The target was a DUF6922 domain-containing protein from Pseudomonadota.

Target sequence: MESVISSGIRPLFWDVDADRIDLVRNSDFVISRILEWTTPAALDWLEAHYSASRILEVNRSSRSISRRSRDFWNLWYGAAP

Starting nanobody binder, numbered sequentially along the chain: QVQLQESGGGLVQAGGSLRLSCKASGIDFRYSIVTWYRQAPGKERELVALIFTDDETLTVDSVKGRFTISRDNVQNTVYLEMNNLKPEDTAVYYCNAMSYLRRGTYWGQGTQVTVSS

Backbone model:
């Protein structure tokens, strides 16, 4: 059984114990972190675990995502301006 | 056709400097997040630095203060200035662009950096 947070993206979770992250309970946190500190590998992982609609919902509502990142992901996913 | 071409790699002594370039055609770096990755033999590819569309940058701790990423939108080129190089910086360095205008993720072929002790 693979770890919930794969080794390739664990560095993005420097301030918590990545082994204790719950992908359902902590989804807002996980999604927000990856959208703000994105890499191609982290985006691939994110899209393998969450739907585009869920990702966009967090992009819209999260206080942890800068305006720059919010605008980028709206354009990336084709959301209305 | 989208192409990213890395250049500027080579052999350098520890403590030395190199500047890598990533020149794009077929996409416009103004609408891209551009990232430098590196991969040493037998290891996973790892993030080095990235530059956002507004020129804000992120650099990983292991190279912070030594590497600087920058963008020249006129030349459609992103640079990685590498100073105080160490043997552990030895890797193939890859440029990646995530572009929303010509939506996609694009990779260069890589440029070898070798730092001898």
């Amino acid at each position: 059984m693979e770890s919930v947070i794969s080794s390739g993206i664990r560095p993005l979770f420097w301030d918590v114990d990545a082994d204790r992250i719950d992908l359902v309970r902590n989804s807002d946190f996980v999604i927000s972190r990856i959208l703000e500190w994105t890499t191609p590998a982290a985006l691939d992982w994110l899209e393998a675990h969450y739907s585009a609609s869920r990702i966009l919902e967090v992009n819209r509502s999260s206080r942890s995502i800068s305006r720059r990142s919010r605008d980028f992901w709206n354009l990336w996913y084709g959301a209305a301006p | 056709q989208v192409q990213l071409q890395e250049s500027g790699g080579g052999l350098v002594q520890a403590g030395g400097s190199l500047r890598l370039s990533c020149k794009a055609s077929g996409i416009d770096f103004r609408y891209s997040i551009v990232t430098w990755y590196r991969q040493a033999p037998g290891k996973e590819r790892e993030l080095v630095a990235l530059i956002f569309t507004d020129d804000e940058t992120l650099t990983v701790d292991s190279v912070k203060g030594r590497f600087t990423i920058s963008r020249d939108n006129v030349q459609n080129t992103v640079y990685l200035e590498m100073n105080n190089l160490k043997p552990e910086d030895t890797a193939v360095y890859y440029c990646n662009a995530m572009s929303y205008l010509r939506r996609g993720t694009y990779w260069g072929q890589g440029t070898q950096v070798t730092v001898s002790s």

All complexes were modelled, and all binding outcomes were predicted from them rather than measured.

## Mutant 1: N96L

Asn96, in the binder's CDR3, lay against target Pro40. Replacing it with leucine left predicted affinity essentially unchanged, and the starting design remained the parent. Leu96 met the same proline, suggesting that this contact did not depend on the amide group.

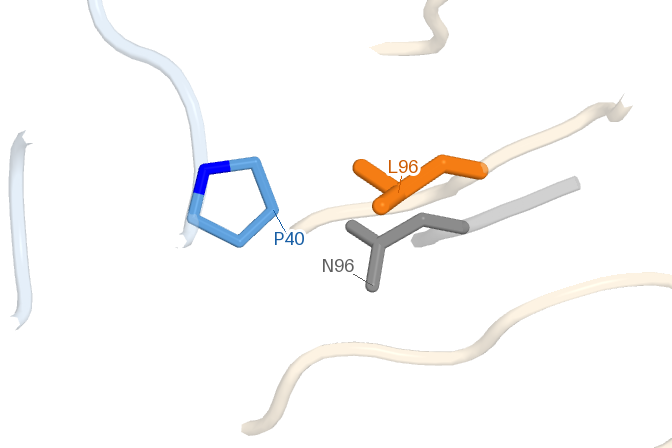
N96L beside target Pro40, with the old side chain in gray, the new one in orange and target residues in blue. Dashes in these pictures mark polar contacts in a single prediction; the discussion ignores those that don't recur across predictions.

## Mutant 2: E56R/R103M

Glu56 in CDR2 formed a salt bridge with target Arg68, while Arg103 in CDR3 rested on target Trp76 and hydrogen-bonded to its backbone. The double mutant was predicted to bind far more weakly and was dropped. It could not be placed reliably on the target. Repulsion between the new Arg56 and target Arg68 was plausible, but neither substitution was tested alone.

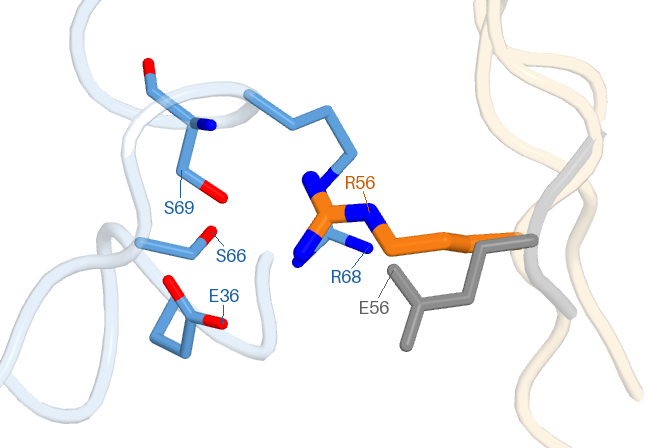
E56R, overlaid on the parent's pose, with target Glu36, Ser66, Arg68 and Ser69.

## Mutant 3: M98W

Met98 in CDR3 sat among target Pro40, Leu43, Trp73 and Trp76. Tryptophan here was predicted to weaken binding, so methionine stayed. The model gave no dependable contacts, but a rigid indole may have been too bulky for a hydrophobic site that accommodated a flexible chain.

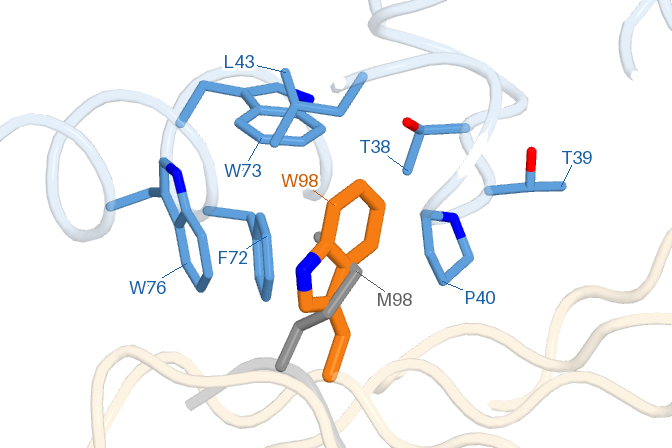
M98W among target Pro40, Leu43, Phe72, Trp73 and Trp76.

## Mutant 4: R103K

Binder Arg103, which touched target Trp76 and bonded to its backbone, was exchanged for lysine. Predicted affinity held about level, and the parent was kept. Lys103 reproduced both interactions, probably because it also offers a long aliphatic stem ending in a hydrogen-bond donor.

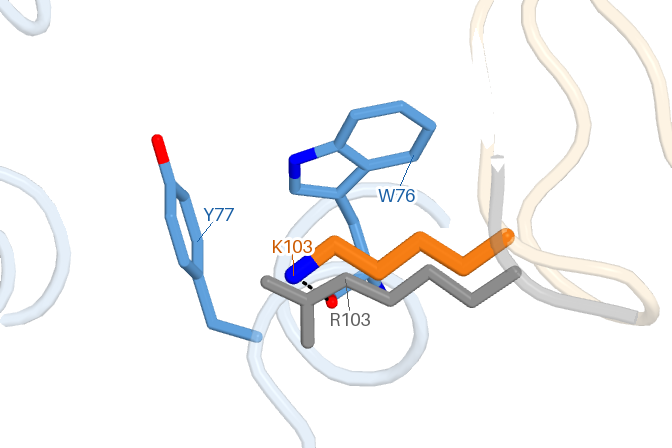
R103K with target Trp76 and Tyr77.

## Mutant 5: F52R/Y100W

Phe52 in CDR2 leaned on target Arg68, and Tyr100 in CDR3 covered target Phe72, Leu75 and Trp76. With both replaced, the nanobody was predicted to bind far more tightly and became the parent.

Arg52 lay against target Glu36 and Trp37, forming a salt bridge with the glutamate and a hydrogen bond to its backbone. Trp100 kept the tyrosine's partners. Binder Thr35, Leu50 and Leu58 gained contacts with target Pro40, Trp37 and Trp14, respectively, while binder Glu56 lost its salt bridge. The gain may have reflected this broader packing and could not be assigned to either substitution alone.

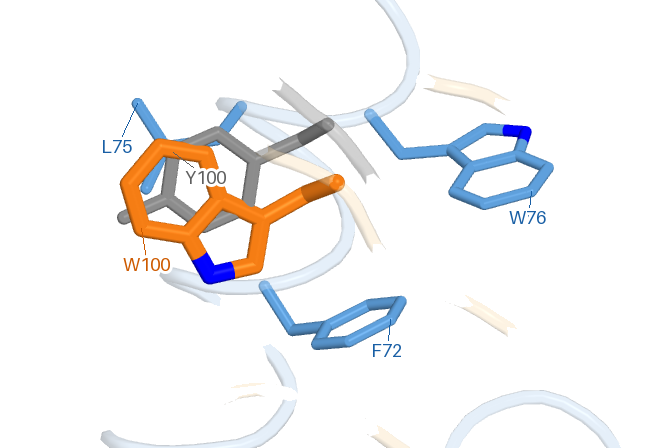
Y100W with target Phe72, Leu75 and Trp76.

## Mutant 6: R52T

Threonine replaced binder Arg52, the partner of target Glu36 and Trp37. The mutant was predicted to bind about as tightly as the parent and was not adopted. Thr52 retained only the Trp37 contact. Hydrogen bonds appeared from the binder's Thr53 backbone to target Arg68 and from binder Asp54 to target Ser66, although Asp54 also approached the like-charged Glu36. Either the salt bridge contributed little or the new bonds offset its loss.

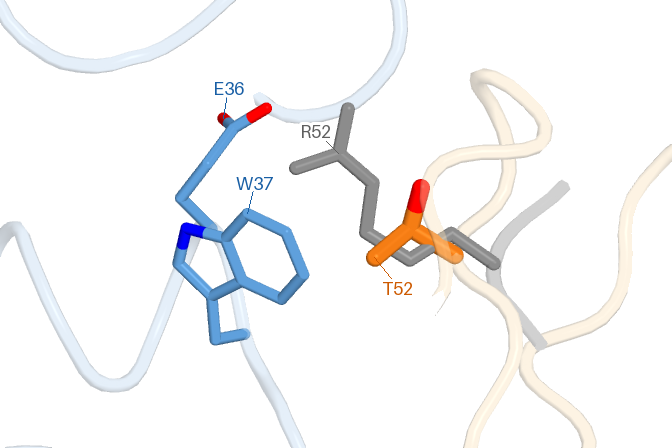
R52T with target Glu36 and Trp37.

## Mutant 7: I33L

Ile33 in CDR1 contacted target Phe72. Predicted affinity decreased sharply with leucine, and isoleucine was retained. No reliable binding arrangement emerged. Because the two residues match in size and are both hydrophobic, the β-branched shape of isoleucine probably mattered, either at the interface or in supporting the loop.

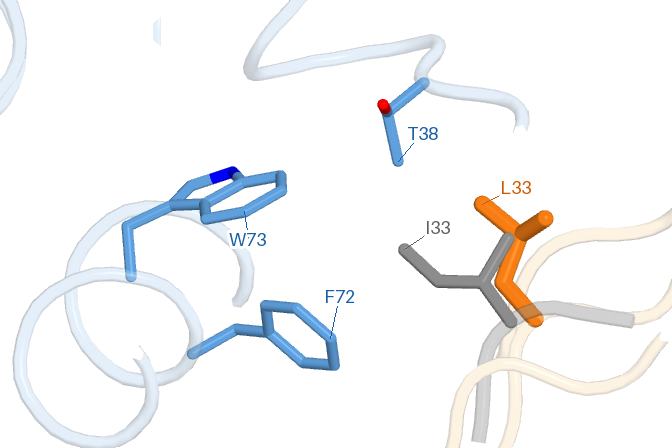
I33L with target Thr38, Phe72 and Trp73.

## Mutant 8: L50G/L58F

Both CDR2 leucines touched target Trp37, and Leu58 also reached target Trp14. Together the substitutions were predicted to weaken binding greatly, and they were discarded. The mutant's placement was uncertain. Glycine may have removed packing and loosened the strand, while phenylalanine may have crowded the tryptophans, but their effects were not separated.

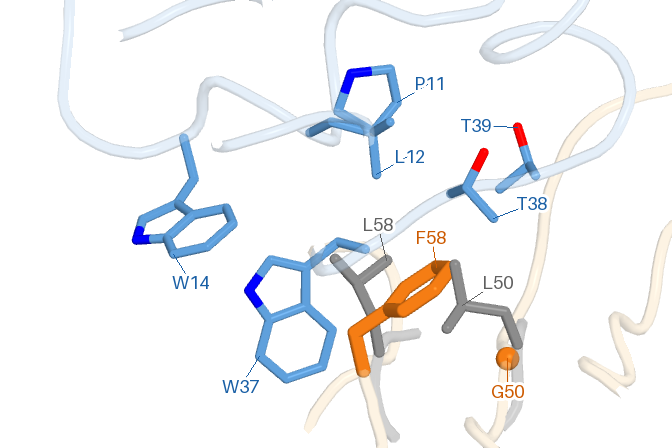
L50G/L58F with target Pro11, Leu12, Trp14 and Trp37.

## Mutant 9: I33L/T105Y

Binder Ile33 rested against target Phe72, whereas Thr105 in CDR3 only grazed target Pro40 and Trp76. This pair was predicted to bind far more weakly, leaving the parent in place. The modelled complex was again unreliable. I33L alone had already caused a large decrease, so little could be inferred about Tyr105 except that it provided no rescue.

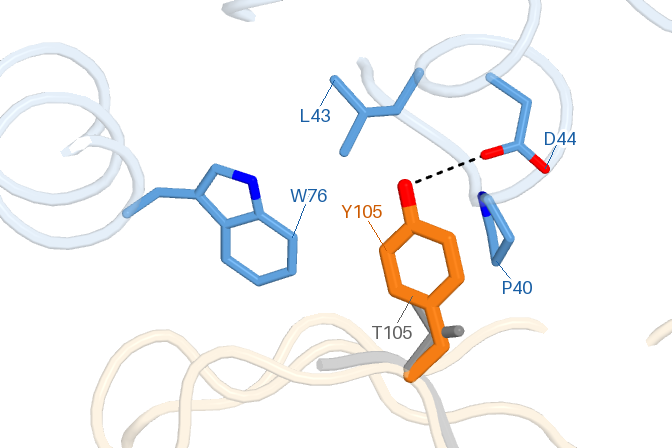
T105Y with target Pro40, Leu43, Asp44 and Trp76.

## Mutant 10: W100S

Binder Trp100 spanned target Phe72, Leu75 and Trp76. Predicted affinity increased with serine, and this mutant became the parent. Ser100 still touched Phe72 and Leu75 but no longer reached Trp76, so the contacts did not explain the gain. A small side chain may have let CDR3 settle with less strain.

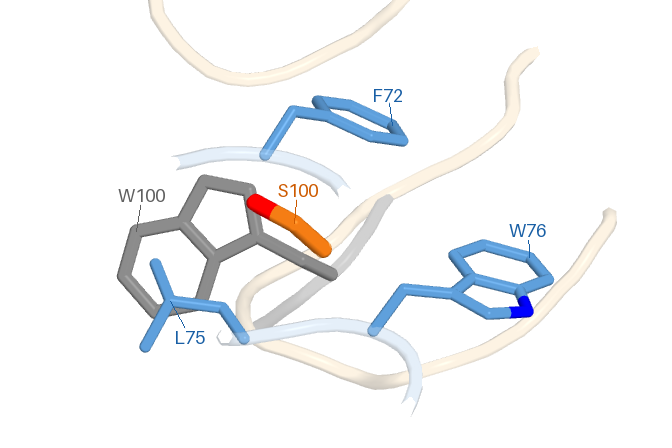
W100S with target Phe72, Leu75 and Trp76.

## Mutant 11: R52M

In the new parent, Arg52 still bonded to target Glu36 and lay against target Trp37. Methionine made little difference to predicted affinity and was not carried forward. Met52 touched target Trp37 and Arg68. Binder Glu56 regained its salt bridge to Arg68 and met Trp37, but came close to the negatively charged Glu36. One ion pair may thus have compensated for another.

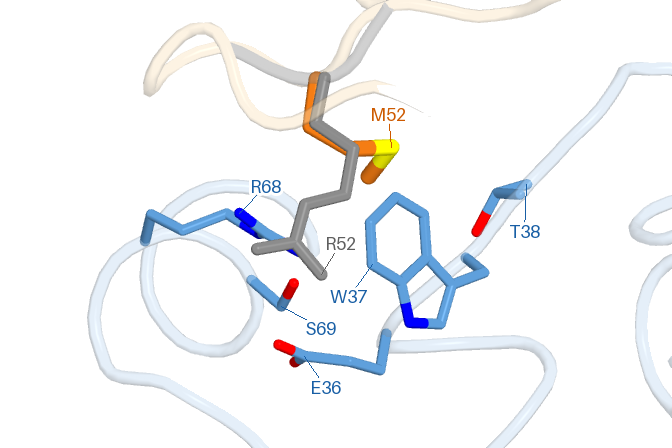
R52M with target Glu36, Trp37 and Arg68.

## Mutant 12: T35Y/R103F

Thr35 in CDR1 lightly brushed target Thr38, Thr39 and Pro40, and binder Arg103 lay on target Trp76. Introducing both aromatic residues caused a large decrease in predicted affinity, and the parent stood.

Tyr35 hydrogen-bonded to the Thr38 backbone and pressed against Thr39 and Pro40, while Phe103 kept the Trp76 contact. However, binder Ile33, Tyr37 and Leu47 parted from target Thr38, Pro40 and Pro11, respectively. Added bulk may have displaced these neighbours, though neither substitution was isolated.

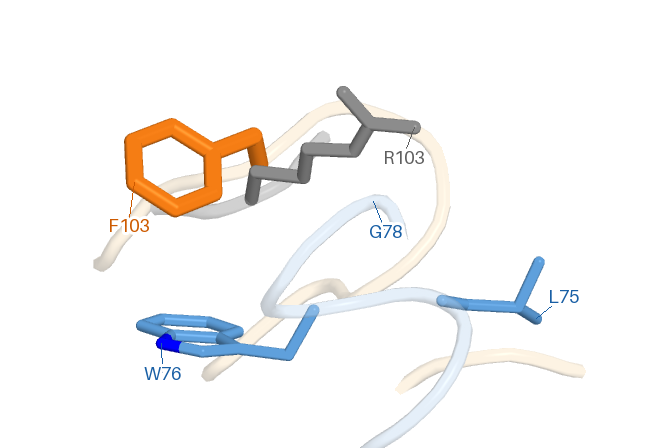
R103F with target Leu75, Trp76 and Gly78.

## Mutant 13: T35L

Binder Thr35, in marginal contact with target Thr38, Thr39 and Pro40, was next changed alone. The leucine mutant was predicted to bind more weakly and was set aside. Leu35 engaged Thr39 and Pro40, and binder Thr105 also met Pro40, but binder Ile33, Leu47 and Thr53 lost target Thr38, Pro11 and Phe72, respectively. As suspected for tyrosine, a larger side chain here seemed to act as a wedge.

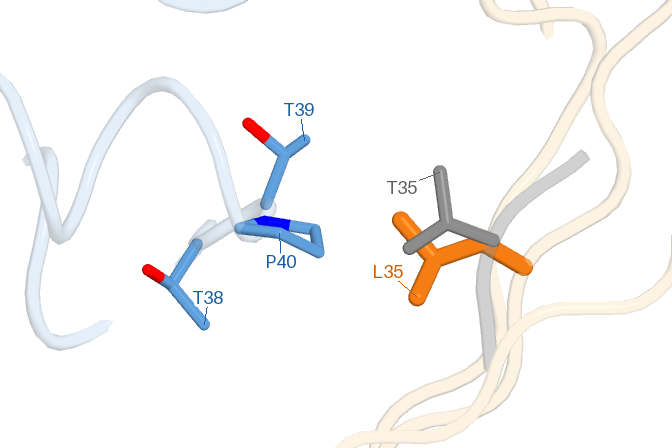
T35L with target Thr38, Thr39 and Pro40.

## Mutant 14: R52H

Histidine took the place of binder Arg52, which engaged target Glu36 and Trp37. The substitution was predicted to weaken binding severely, so arginine remained. His52 contacted target Arg68 and Phe72 instead, and binder Ile33 and Leu47 lost target Thr38 and Pro11. Binder Glu56 gained the same contacts as in the neutral R52M mutant, making it an unlikely cause. Unlike arginine, threonine and methionine, histidine missed Trp37, which may have unsettled the surrounding interface.

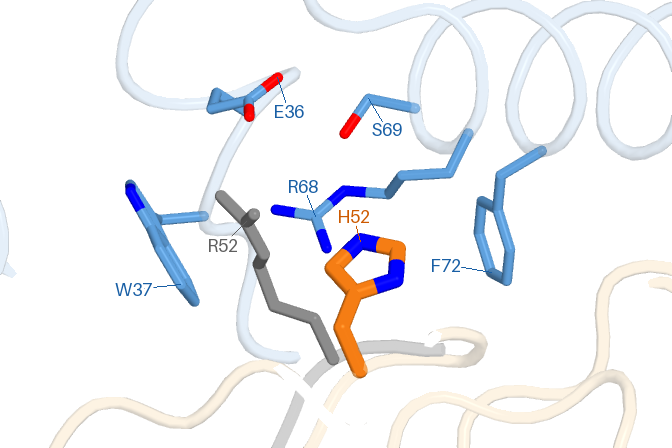
R52H with target Glu36, Trp37, Arg68 and Phe72.

## Mutant 15: T53Q/L58Y

In CDR2, Thr53 touched target Phe72, and Leu58 sat against target Trp14 and Trp37. Predicted affinity decreased steeply for the double mutant, which was not kept. Gln53 shifted to target Arg68. Tyr58 retained both tryptophans and reached target Pro11, hydrogen-bonding to its backbone. Binder Leu47 and Val60 lost that proline, and binder Arg103 lost target Trp76. The tyrosine may have displaced the framework from Pro11, although Gln53 could also have contributed.

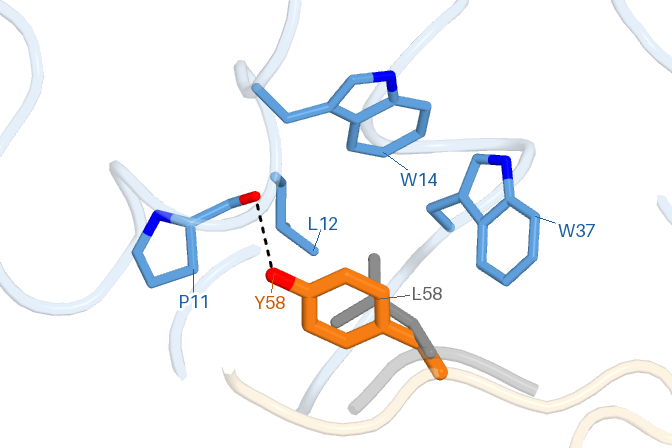
L58Y with target Pro11, Leu12, Trp14 and Trp37.

## Mutant 16: R52H/L58F

Binder Arg52 paired with target Glu36 and shared target Trp37 with binder Leu58, which also met target Trp14. The combination was predicted to bind far more weakly, and the parent was retained.

His52 hydrogen-bonded to target Arg68 and Ser69 and touched Phe72, while Phe58 added target Pro11 and Leu12 to the leucine's contacts. The changes at binder Ile33, Leu47 and Glu56 repeated those of R52H alone. Histidine was therefore probably sufficient for the decrease, leaving the effect of Phe58 unresolved.

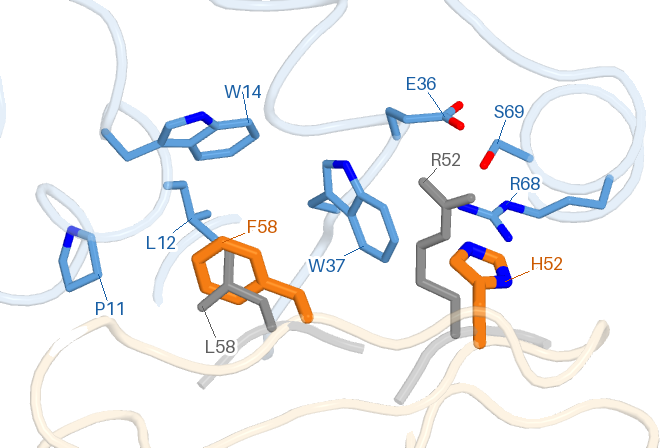
R52H/L58F with target Pro11, Trp14, Glu36, Trp37, Arg68 and Ser69.

## Final design and target preferences

The best design was mutant 10, which differed from the start by F52R/Y100S and was predicted to bind far more tightly, with a confidently modelled interface.

Final sequence: QVQLQESGGGLVQAGGSLRLSCKASGIDFRYSIVTWYRQAPGKERELVALIRTDDETLTVDSVKGRFTISRDNVQNTVYLEMNNLKPEDTAVYYCNAMSSLRRGTYWGQGTQVTVSS

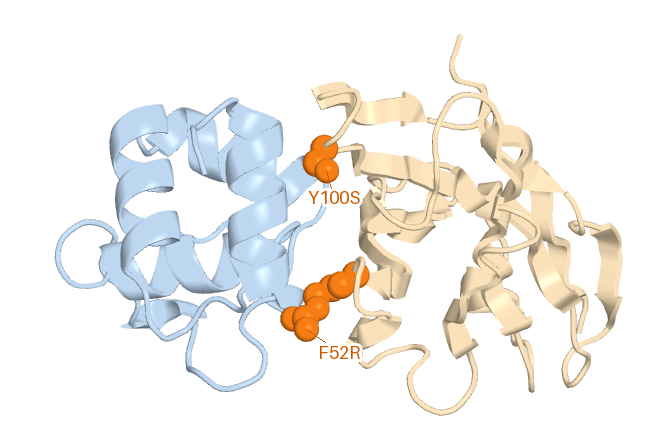
The final complex, with the target in pale blue, the binder in pale orange and the F52R/Y100S side chains as orange spheres.

The predictions favored a closely fitted, largely hydrophobic interface. Binder Ile33 met target Thr38 and Phe72, and flexible Met98 lay among target Pro40, Leu43 and Trp76. Binder Tyr37, Asn96 and Trp107 surrounded Pro40. Binder Leu50 and Leu58 covered target Trp37, with Leu58 extending to Trp14, while framework Leu47 and Val60 held target Pro11.

Around this core, the models preferred small binder residues: threonine over leucine at 35, and serine over tryptophan at 100. Position 52 accepted arginine, threonine or methionine, all of which touched target Trp37, so its salt bridge appeared replaceable. Leucine at 96 and lysine at 103 were also tolerated.

The predictions disfavored leucine at 33, added bulk at 35, histidine at 52 and tryptophan at 98. Aromatic residues at 58 and charge reversal at 56 fared poorly too, but were tried only alongside other substitutions. New hydrogen bonds did not raise predicted affinity when they came at the expense of the existing packing around target Pro11 and Thr38.